The target is an ABM domain-containing protein from Chloroflexota.

Target sequence: MSEPIIFITTSQIEAGALDKCKDAFFKSVEFLEANGPQLLAAVCVDENELRAHSIQVHQDSESILAHWQLSDPYMRDVMQYLTTTRVDFYGQPNESVMEGMRRLSSQGTVISVTPRLVGFIRLSDKQ

Starting nanobody, numbered sequentially rather than by an antibody scheme: EVQLVESGGGVVQPGGSLRLSCVASRIGYKLKIMAWYRQTPGNQRDWLATIFIGDSAIYADSVKGRFTVSRDNAKNTVYLQMNSLRPEDTALYYCRDLRKNYWGQGTLVTVSS

The two are predicted to dock like this:
């Protein structure tokens, strides 16, 4: 199997927009659970600091590209209420992913790639 | 439950061409973002090409210029046209539904000199 990629987006939620931002995240995650290719998707929010982390695990770069095309209207809805400050990749995203990230990011967004040294995924099989 | 079904594999001489097809087993299940992979024994599946909603496509360097992915929406079918085949293209070829992460069973392509 190809090496999985962890993709973490960190964002600052706009003052006064917390409840609307959370509603948009709920809708996005419901869509992704039903329709998206991710192995894992989670949104974590620090309500005191108004900071959100969107954490995703993808099987490969193609999964990330599919996610972006499928989620575009949901991502635009969320983006009304926050500003993305950084995107971190852990693994080796391909050039198509990096090109797409540069197009989607505003100036000032930090983009990092840290290649995997070692790791594993443990999945429970249900019978 | 949706099964993807590849077809069109077979034996071909070097320099030859084949067209692979991918369909869904369930009537009404629309193919959207789809990809082709191949696998040789003892190796990981290698990505070859992706076709997006709107029919733009991207290709792995190893097949760019020789392989073309396309779609016929009326037949709900995705194709991989393979030209200028080489012995190293011998593999089991899979389609993948990137929306639901479904895989087919594969179709065997053998390029024998």
């Amino acid at each position: 199997m190809s090496e999985p990629i962890i993709f973490i987006t960190t964002s600052q939620i706009e003052a006064g927009a917390l409840d609307k931002c959370k509603d948009a995240f709920f809708k996005s995650v419901e869509f992704l659970e039903a329709n998206g290719p991710q192995l894992l998707a989670a949104v974590c929010v620090d309500e005191n600091e108004l900071r959100a982390h969107s954490i995703q695990v993808h099987q490969d770069s193609e999964s990330i590209l599919a996610h972006w095309q499928l989620s575009d209207p949901y991502m635009r809805d969320v983006m009304q209420y926050l500003t993305t400050t950084r995107v971190d990749f852990y693994g080796q995203p391909n050039e198509s992913v990096m090109e797409g990230m540069r197009r989607l990011s505003s100036q000032g967004t930090v983009i990092s790639v840290t290649p995997r040294l070692v790791g594993f995924i443990r999945l429970s099989d249900k019978q | 439950e949706v099964q993807l079904v590849e077809s069109g594999g077979g034996v071909v001489q070097p320099g030859g061409s084949l067209r692979l097809s991918c369909v869904a087993s369930r009537i009404g299940y629309k193919l959207k973002i789809m990809a082709w992979y191949r696998q040789t024994p003892g190796n990981q599946r290698d990505w070859l090409a992706t076709i997006f909603i709107g029919d733009s496509a991207i290709y792995a360097d190893s097949v760019k210029g020789r392989f073309t992915v396309s779609r016929d929406n009326a037949k709900n079918t995705v194709y991989l046209q393979m030209n200028s085949l080489r012995p190293e293209d011998t593999a089991l070829y899979y389609c993948r539904d990137l929306r639901k992460n479904y895989w087919g069973q594969g179709t065997l392509v053998t390029v024998s000199s």

All structures and binding changes described here are computed predictions, not experimental observations.

The variant I33E+I53P+R99I is predicted to bind worse than the starting nanobody, which remains the parent sequence. In the parent, I33 (CDR1) rests on the target's A66, Q69 and L70, I53 (CDR2) makes a backbone hydrogen bond to target Q69, and R99 (CDR3) lies against target N35 and L70. The variant has no reliable pose. A charge on a partly nonpolar patch, a constraining proline or the lost arginine could each be responsible.

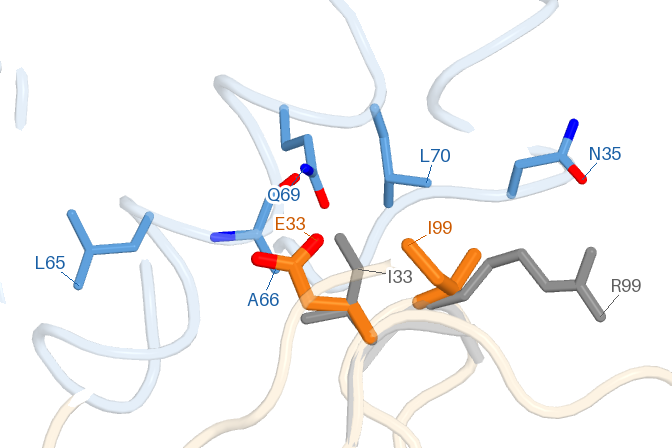
I33E and R99I overlaid on the parent pose near target N35, A66, Q69 and L70, with old side chains gray, new ones orange and target residues blue. In every panel, a dashed line is a polar contact in that particular model; only those that persist from model to model count as bonds in the text.

L98Q is expected to be a weaker binder. The CDR3 leucine sits against the target's E62 and A66, and with glutamine the complex becomes uncertain. A polar amide is probably a poor partner for the alanine methyl group.

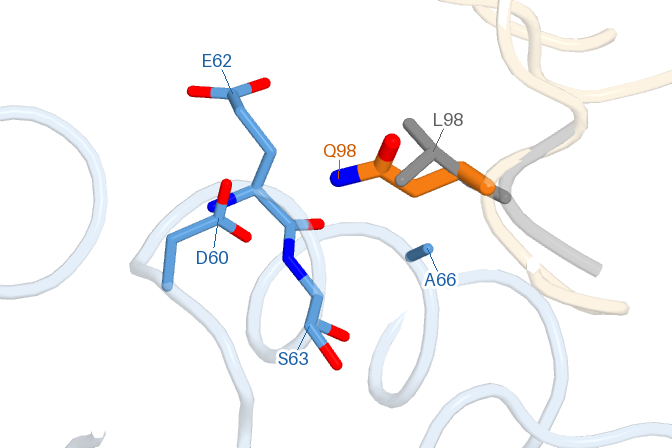
L98Q overlaid on the parent pose beside target D60, E62, S63 and A66.

With I53P+I58V+L98S, predicted binding is worse. The swaps alter the binder's backbone link to target Q69, shorten a CDR2 residue that only grazes target E62, L65 and S96, and put a small polar group where L98 covers target A66. No dependable pose emerges, and the three effects cannot be separated.

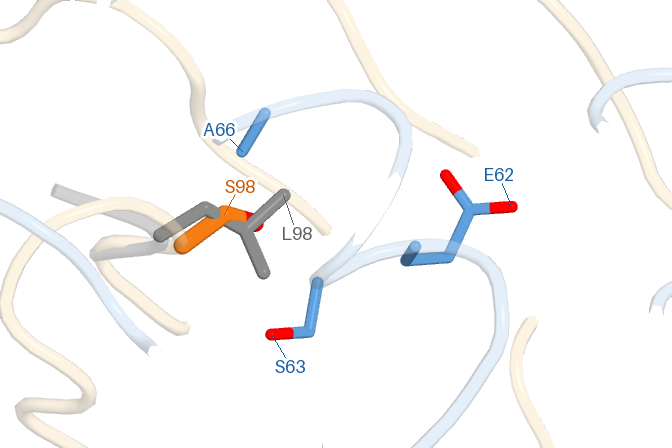
L98S overlaid on the parent pose beside target E62, S63 and A66.

N101Y is predicted to bind worse. This CDR3 asparagine just brushes the target's Q59, and the tyrosine variant cannot be placed with confidence. So light a contact does not explain the loss.

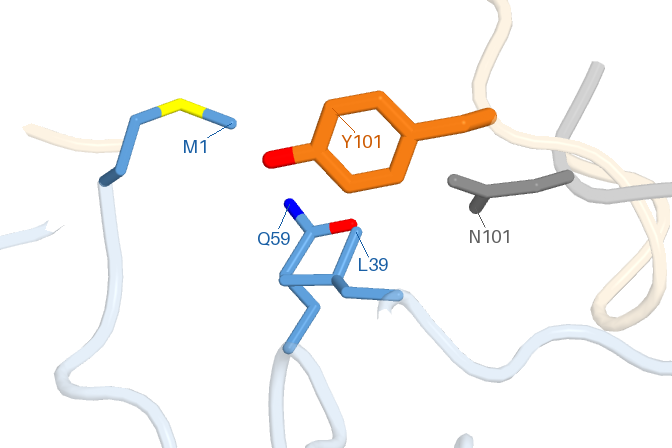
N101Y overlaid on the parent pose near target M1, L39 and Q59.

For F52V+I53L+L98D, the expectation is a weaker binder. The CDR2 ring of F52 lies on the target's L65 and Q69, with I53 also against Q69, while the variant's placement is unresolved. Valine offers less surface, and an aspartate at binder position 98 would face the like charge of target E62, but neither is tested alone.

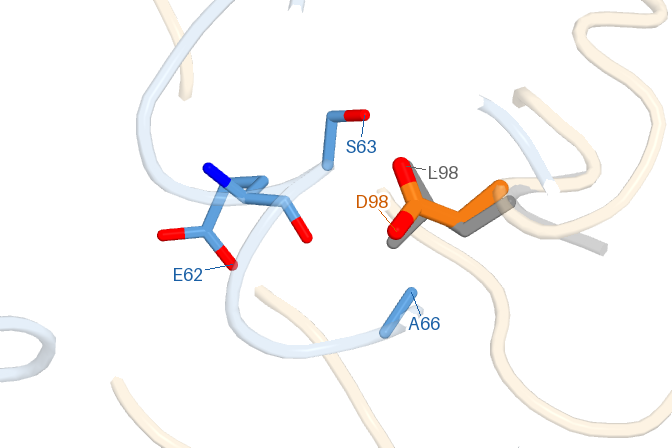
L98D overlaid on the parent pose beside target E62, S63 and A66.

K32N is expected to be a stronger binder and becomes the parent sequence. The CDR1 lysine has no lasting contact with the target, whereas the shorter, neutral asparagine lightly touches target L70. That touch seems too small to account for the gain.

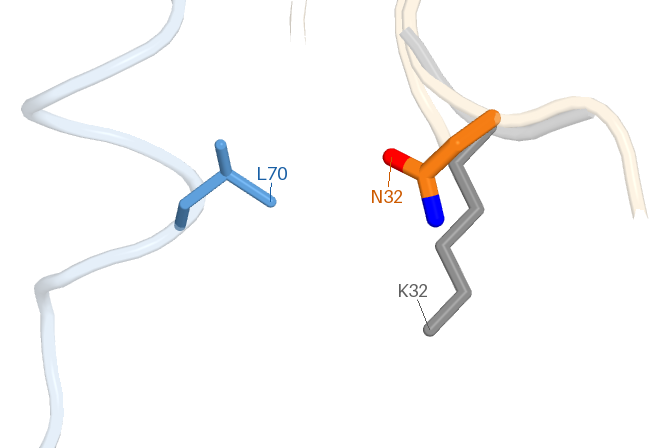
K32N next to target L70.

The combination I33M+R96L+L98W is predicted to bind much worse, and its pose is unreliable. It removes the salt bridge from R96 (CDR3) to the target's D60 and changes both nonpolar side chains that meet target A66. The missing charge and the bulk of tryptophan are both plausible causes.

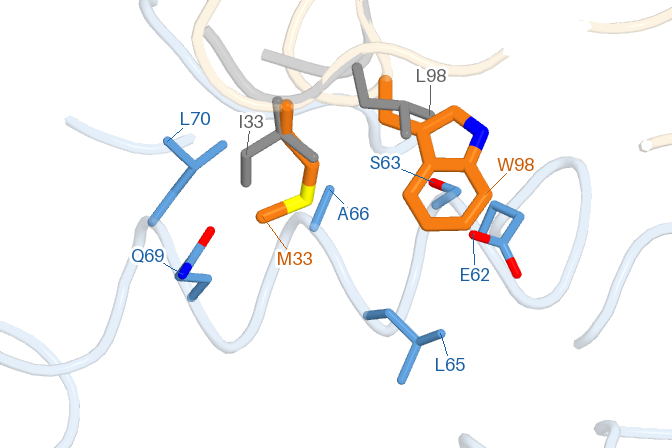
L98W and I33M overlaid on the parent pose near target E62, A66, Q69 and L70.

F52L is expected to be a far weaker binder than this parent. Phenylalanine covers the target's L65 and Q69, and leucine yields no settled complex. In this arrangement, the smaller side chain may not span the same surface.

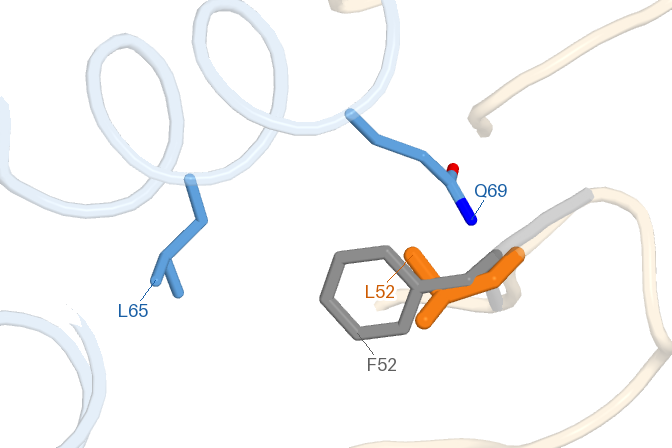
F52L overlaid on the parent pose at target L65 and Q69.

Predicted binding is also much worse for F52S. Serine has almost none of the nonpolar surface that the ring presents to the target's L65 and Q69, which may be why no clear pose is found.

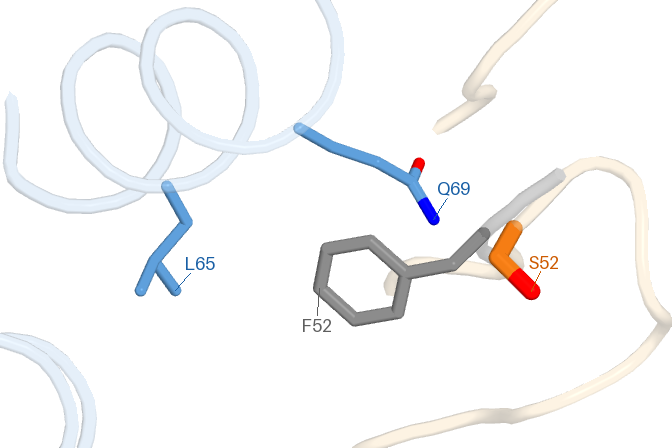
F52S overlaid on the parent pose at target L65 and Q69.

R99K is predicted to bind far worse. The arginine leans on the target's N35 and L70, while the lysine variant's position is uncertain. Lysine keeps the positive charge, so arginine's reach or its flat guanidinium group seems to matter.

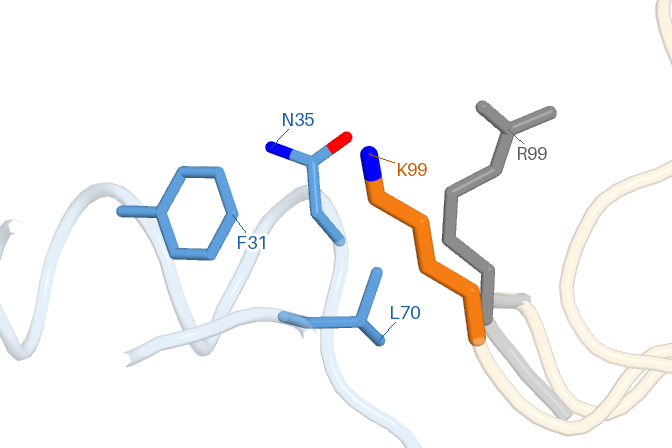
R99K overlaid on the parent pose near target F31, N35 and L70.

R99Y gives what is expected to be a much weaker binder, again without a trustworthy pose. Tyrosine is large and flat but apparently cannot replace arginine against the target's N35 and L70, perhaps because it is stiffer and donates fewer hydrogen bonds.

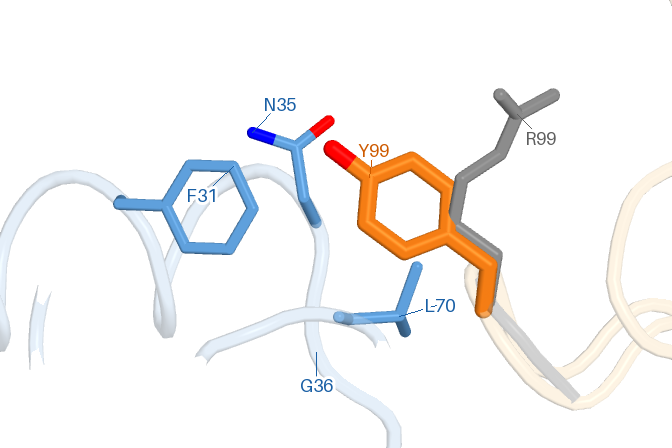
R99Y overlaid on the parent pose near target F31, N35, G36 and L70.

T50I is predicted to bind better and is carried forward with K32N. The CDR2 threonine donates a hydrogen bond to the target's E62, whereas isoleucine only skims E62, L65 and A66, and the pose shifts. The binder's framework Y37 moves its hydrogen bond from target D60 to E62, framework W47 gains contact with target L65, and I33 loosens its hold on target A66 and Q69.

In the new pose, the binder's R96 pairs with both target D60 and E62, F52 lies on target A66, Q69 and L70, and R99 hydrogen-bonds to the backbone of target E33, A34 and G36. The gain probably comes from this reseating more than from the isoleucine's own contacts.

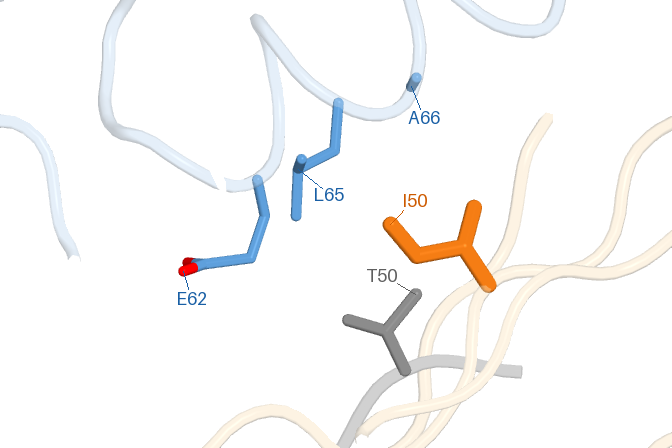
T50I beside target E62, L65 and A66.

Against the new parent, I50T+F52L+R99K is expected to be a far weaker binder. It undoes the swap that shifted the pose, shrinks the side chain on the target's A66, Q69 and L70, and replaces the arginine that bonds to the target backbone. The resulting complex is poorly defined. Each of these residues has already fared worse than its alternative in a single-swap comparison, so none can be singled out.

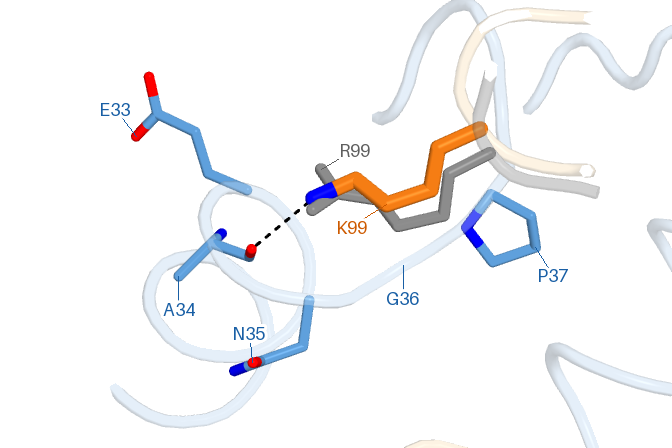
R99K near target E33, A34, N35, G36 and P37.

R96S is predicted to bind much worse. Arginine forms salt bridges with the target's D60 and E62, and the serine variant finds no convincing pose. A short, neutral side chain presumably leaves both carboxylates without their counter-charge.

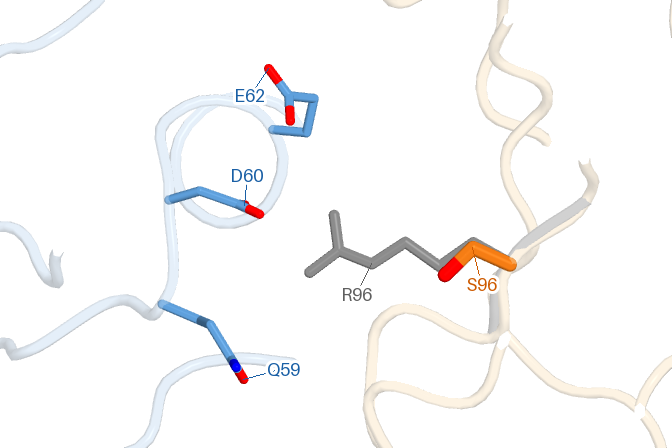
R96S overlaid on the parent pose near target Q59, D60 and E62.

G28S+I33M+L98I is predicted to bind about as well as the parent sequence and is not kept. Binder position 28 (CDR1) stays clear of the target with either residue. M33 settles on target G36, P37, A66 and L70, an area that I33 only brushes, and I98 rests on target S63 and A66 in place of leucine's faint contacts. The binder's R96 loses its salt bridge to target E62, which may offset the closer packing.

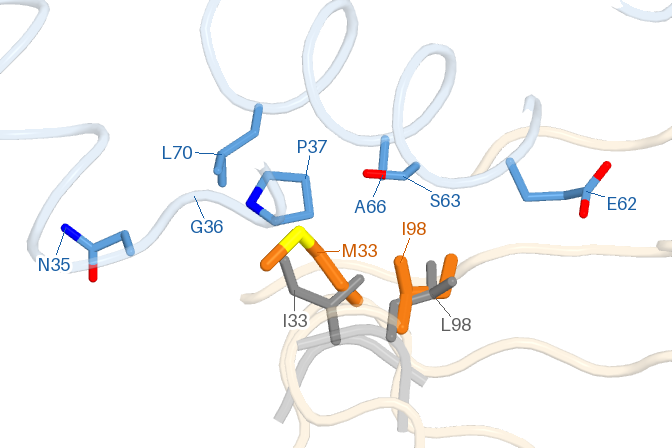
I33M and L98I among target G36, P37, S63, A66 and L70.

For R96G, a far weaker binder is expected. Glycine removes the side chain that pairs with the target's D60 and E62, and the model cannot place the nanobody reliably. Together with the serine result, this suggests that the acidic patch needs a long, positive partner.

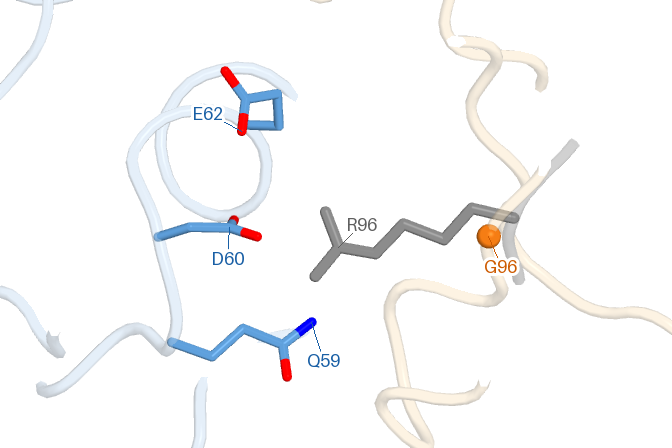
R96G overlaid on the parent pose near target Q59, D60 and E62.

R99Q is predicted to bind much worse. Glutamine still touches the target's N35 but makes none of arginine's hydrogen bonds to the backbone of target E33, A34 and G36. The binder's W47 and I58 also lose contact with target S96 and L65, respectively, although L98 moves against target E62. A guanidinium can donate to several carbonyls at a helix end, which the shorter amide seems unable to match.

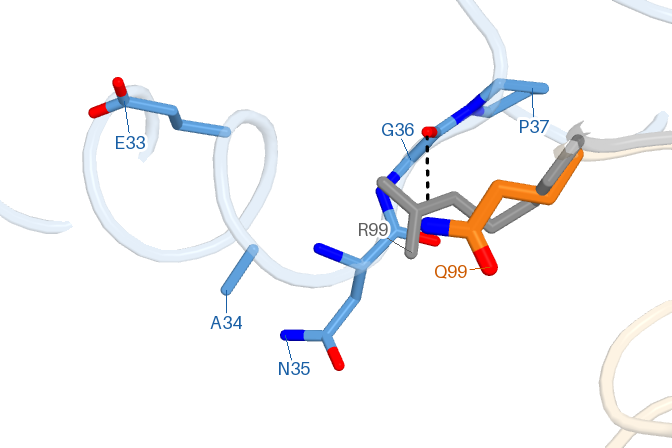
R99Q near target E33, A34, N35, G36 and P37.

I33M+F52L+L98I is expected to be a stronger binder and replaces the parent sequence. Light contacts at binder positions 33 and 98 become firmer, with M33 on the target's P37 and A66 and I98 on target S63. L52 keeps target Q69 and L70 but gives up A66. The binder's S56 gains a hydrogen bond to target Q69, R99 trades its backbone bond to target E33 for one to N35, and R96 loses its pairing with target E62.

I33M and L98I make no predicted difference when joined with G28S, which hints that F52L contributes here, though it is not isolated. Both earlier variants containing F52L carry T50, so leucine may suit only the shifted pose or these new neighbors.

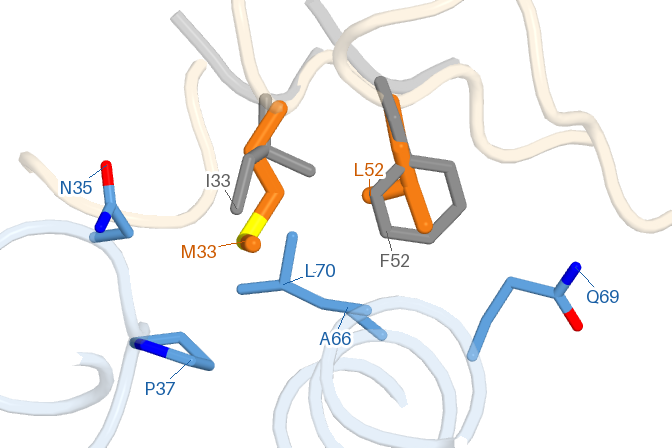
F52L and I33M near target N35, P37, A66, Q69 and L70.

This last variant, K32N+I33M+T50I+F52L+L98I relative to the start, is the best overall. It has a confidently modelled interface and is predicted to bind far better than the starting nanobody.

Final sequence: EVQLVESGGGVVQPGGSLRLSCVASRIGYKLNMMAWYRQTPGNQRDWLAIILIGDSAIYADSVKGRFTVSRDNAKNTVYLQMNSLRPEDTALYYCRDIRKNYWGQGTLVTVSS

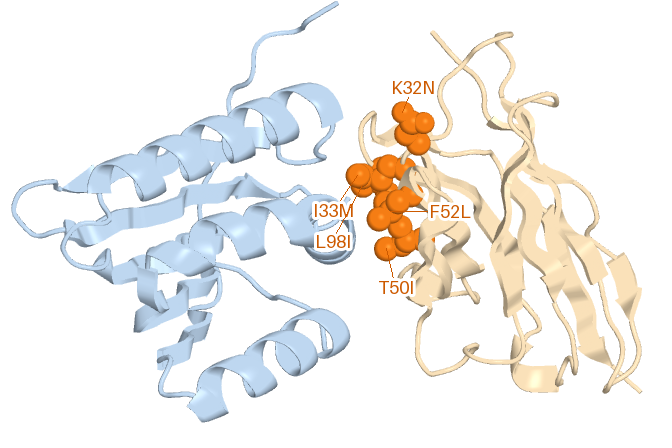
The whole final complex, with the target pale blue, the binder pale orange and side chains that differ from the start as orange spheres.

Against this target, the predictions favor two arginines in the binder: R96 to pair with target D60, and R99 to bond to the backbone of target A34, N35 and G36. They favor nonpolar side chains along the target helix from E62 to L70, with M33, L52 and I98 working as a set and W47 and I58 covering target L65. Binder Y37 and S56 supply hydrogen bonds to target E62 and Q69. Isoleucine is preferred to threonine at binder position 50, and asparagine to lysine at 32. The predictions argue against replacing either arginine, even with lysine at 99, and against glutamine at 98, serine at 52, tyrosine at 101, or leucine at 52 while T50 remains.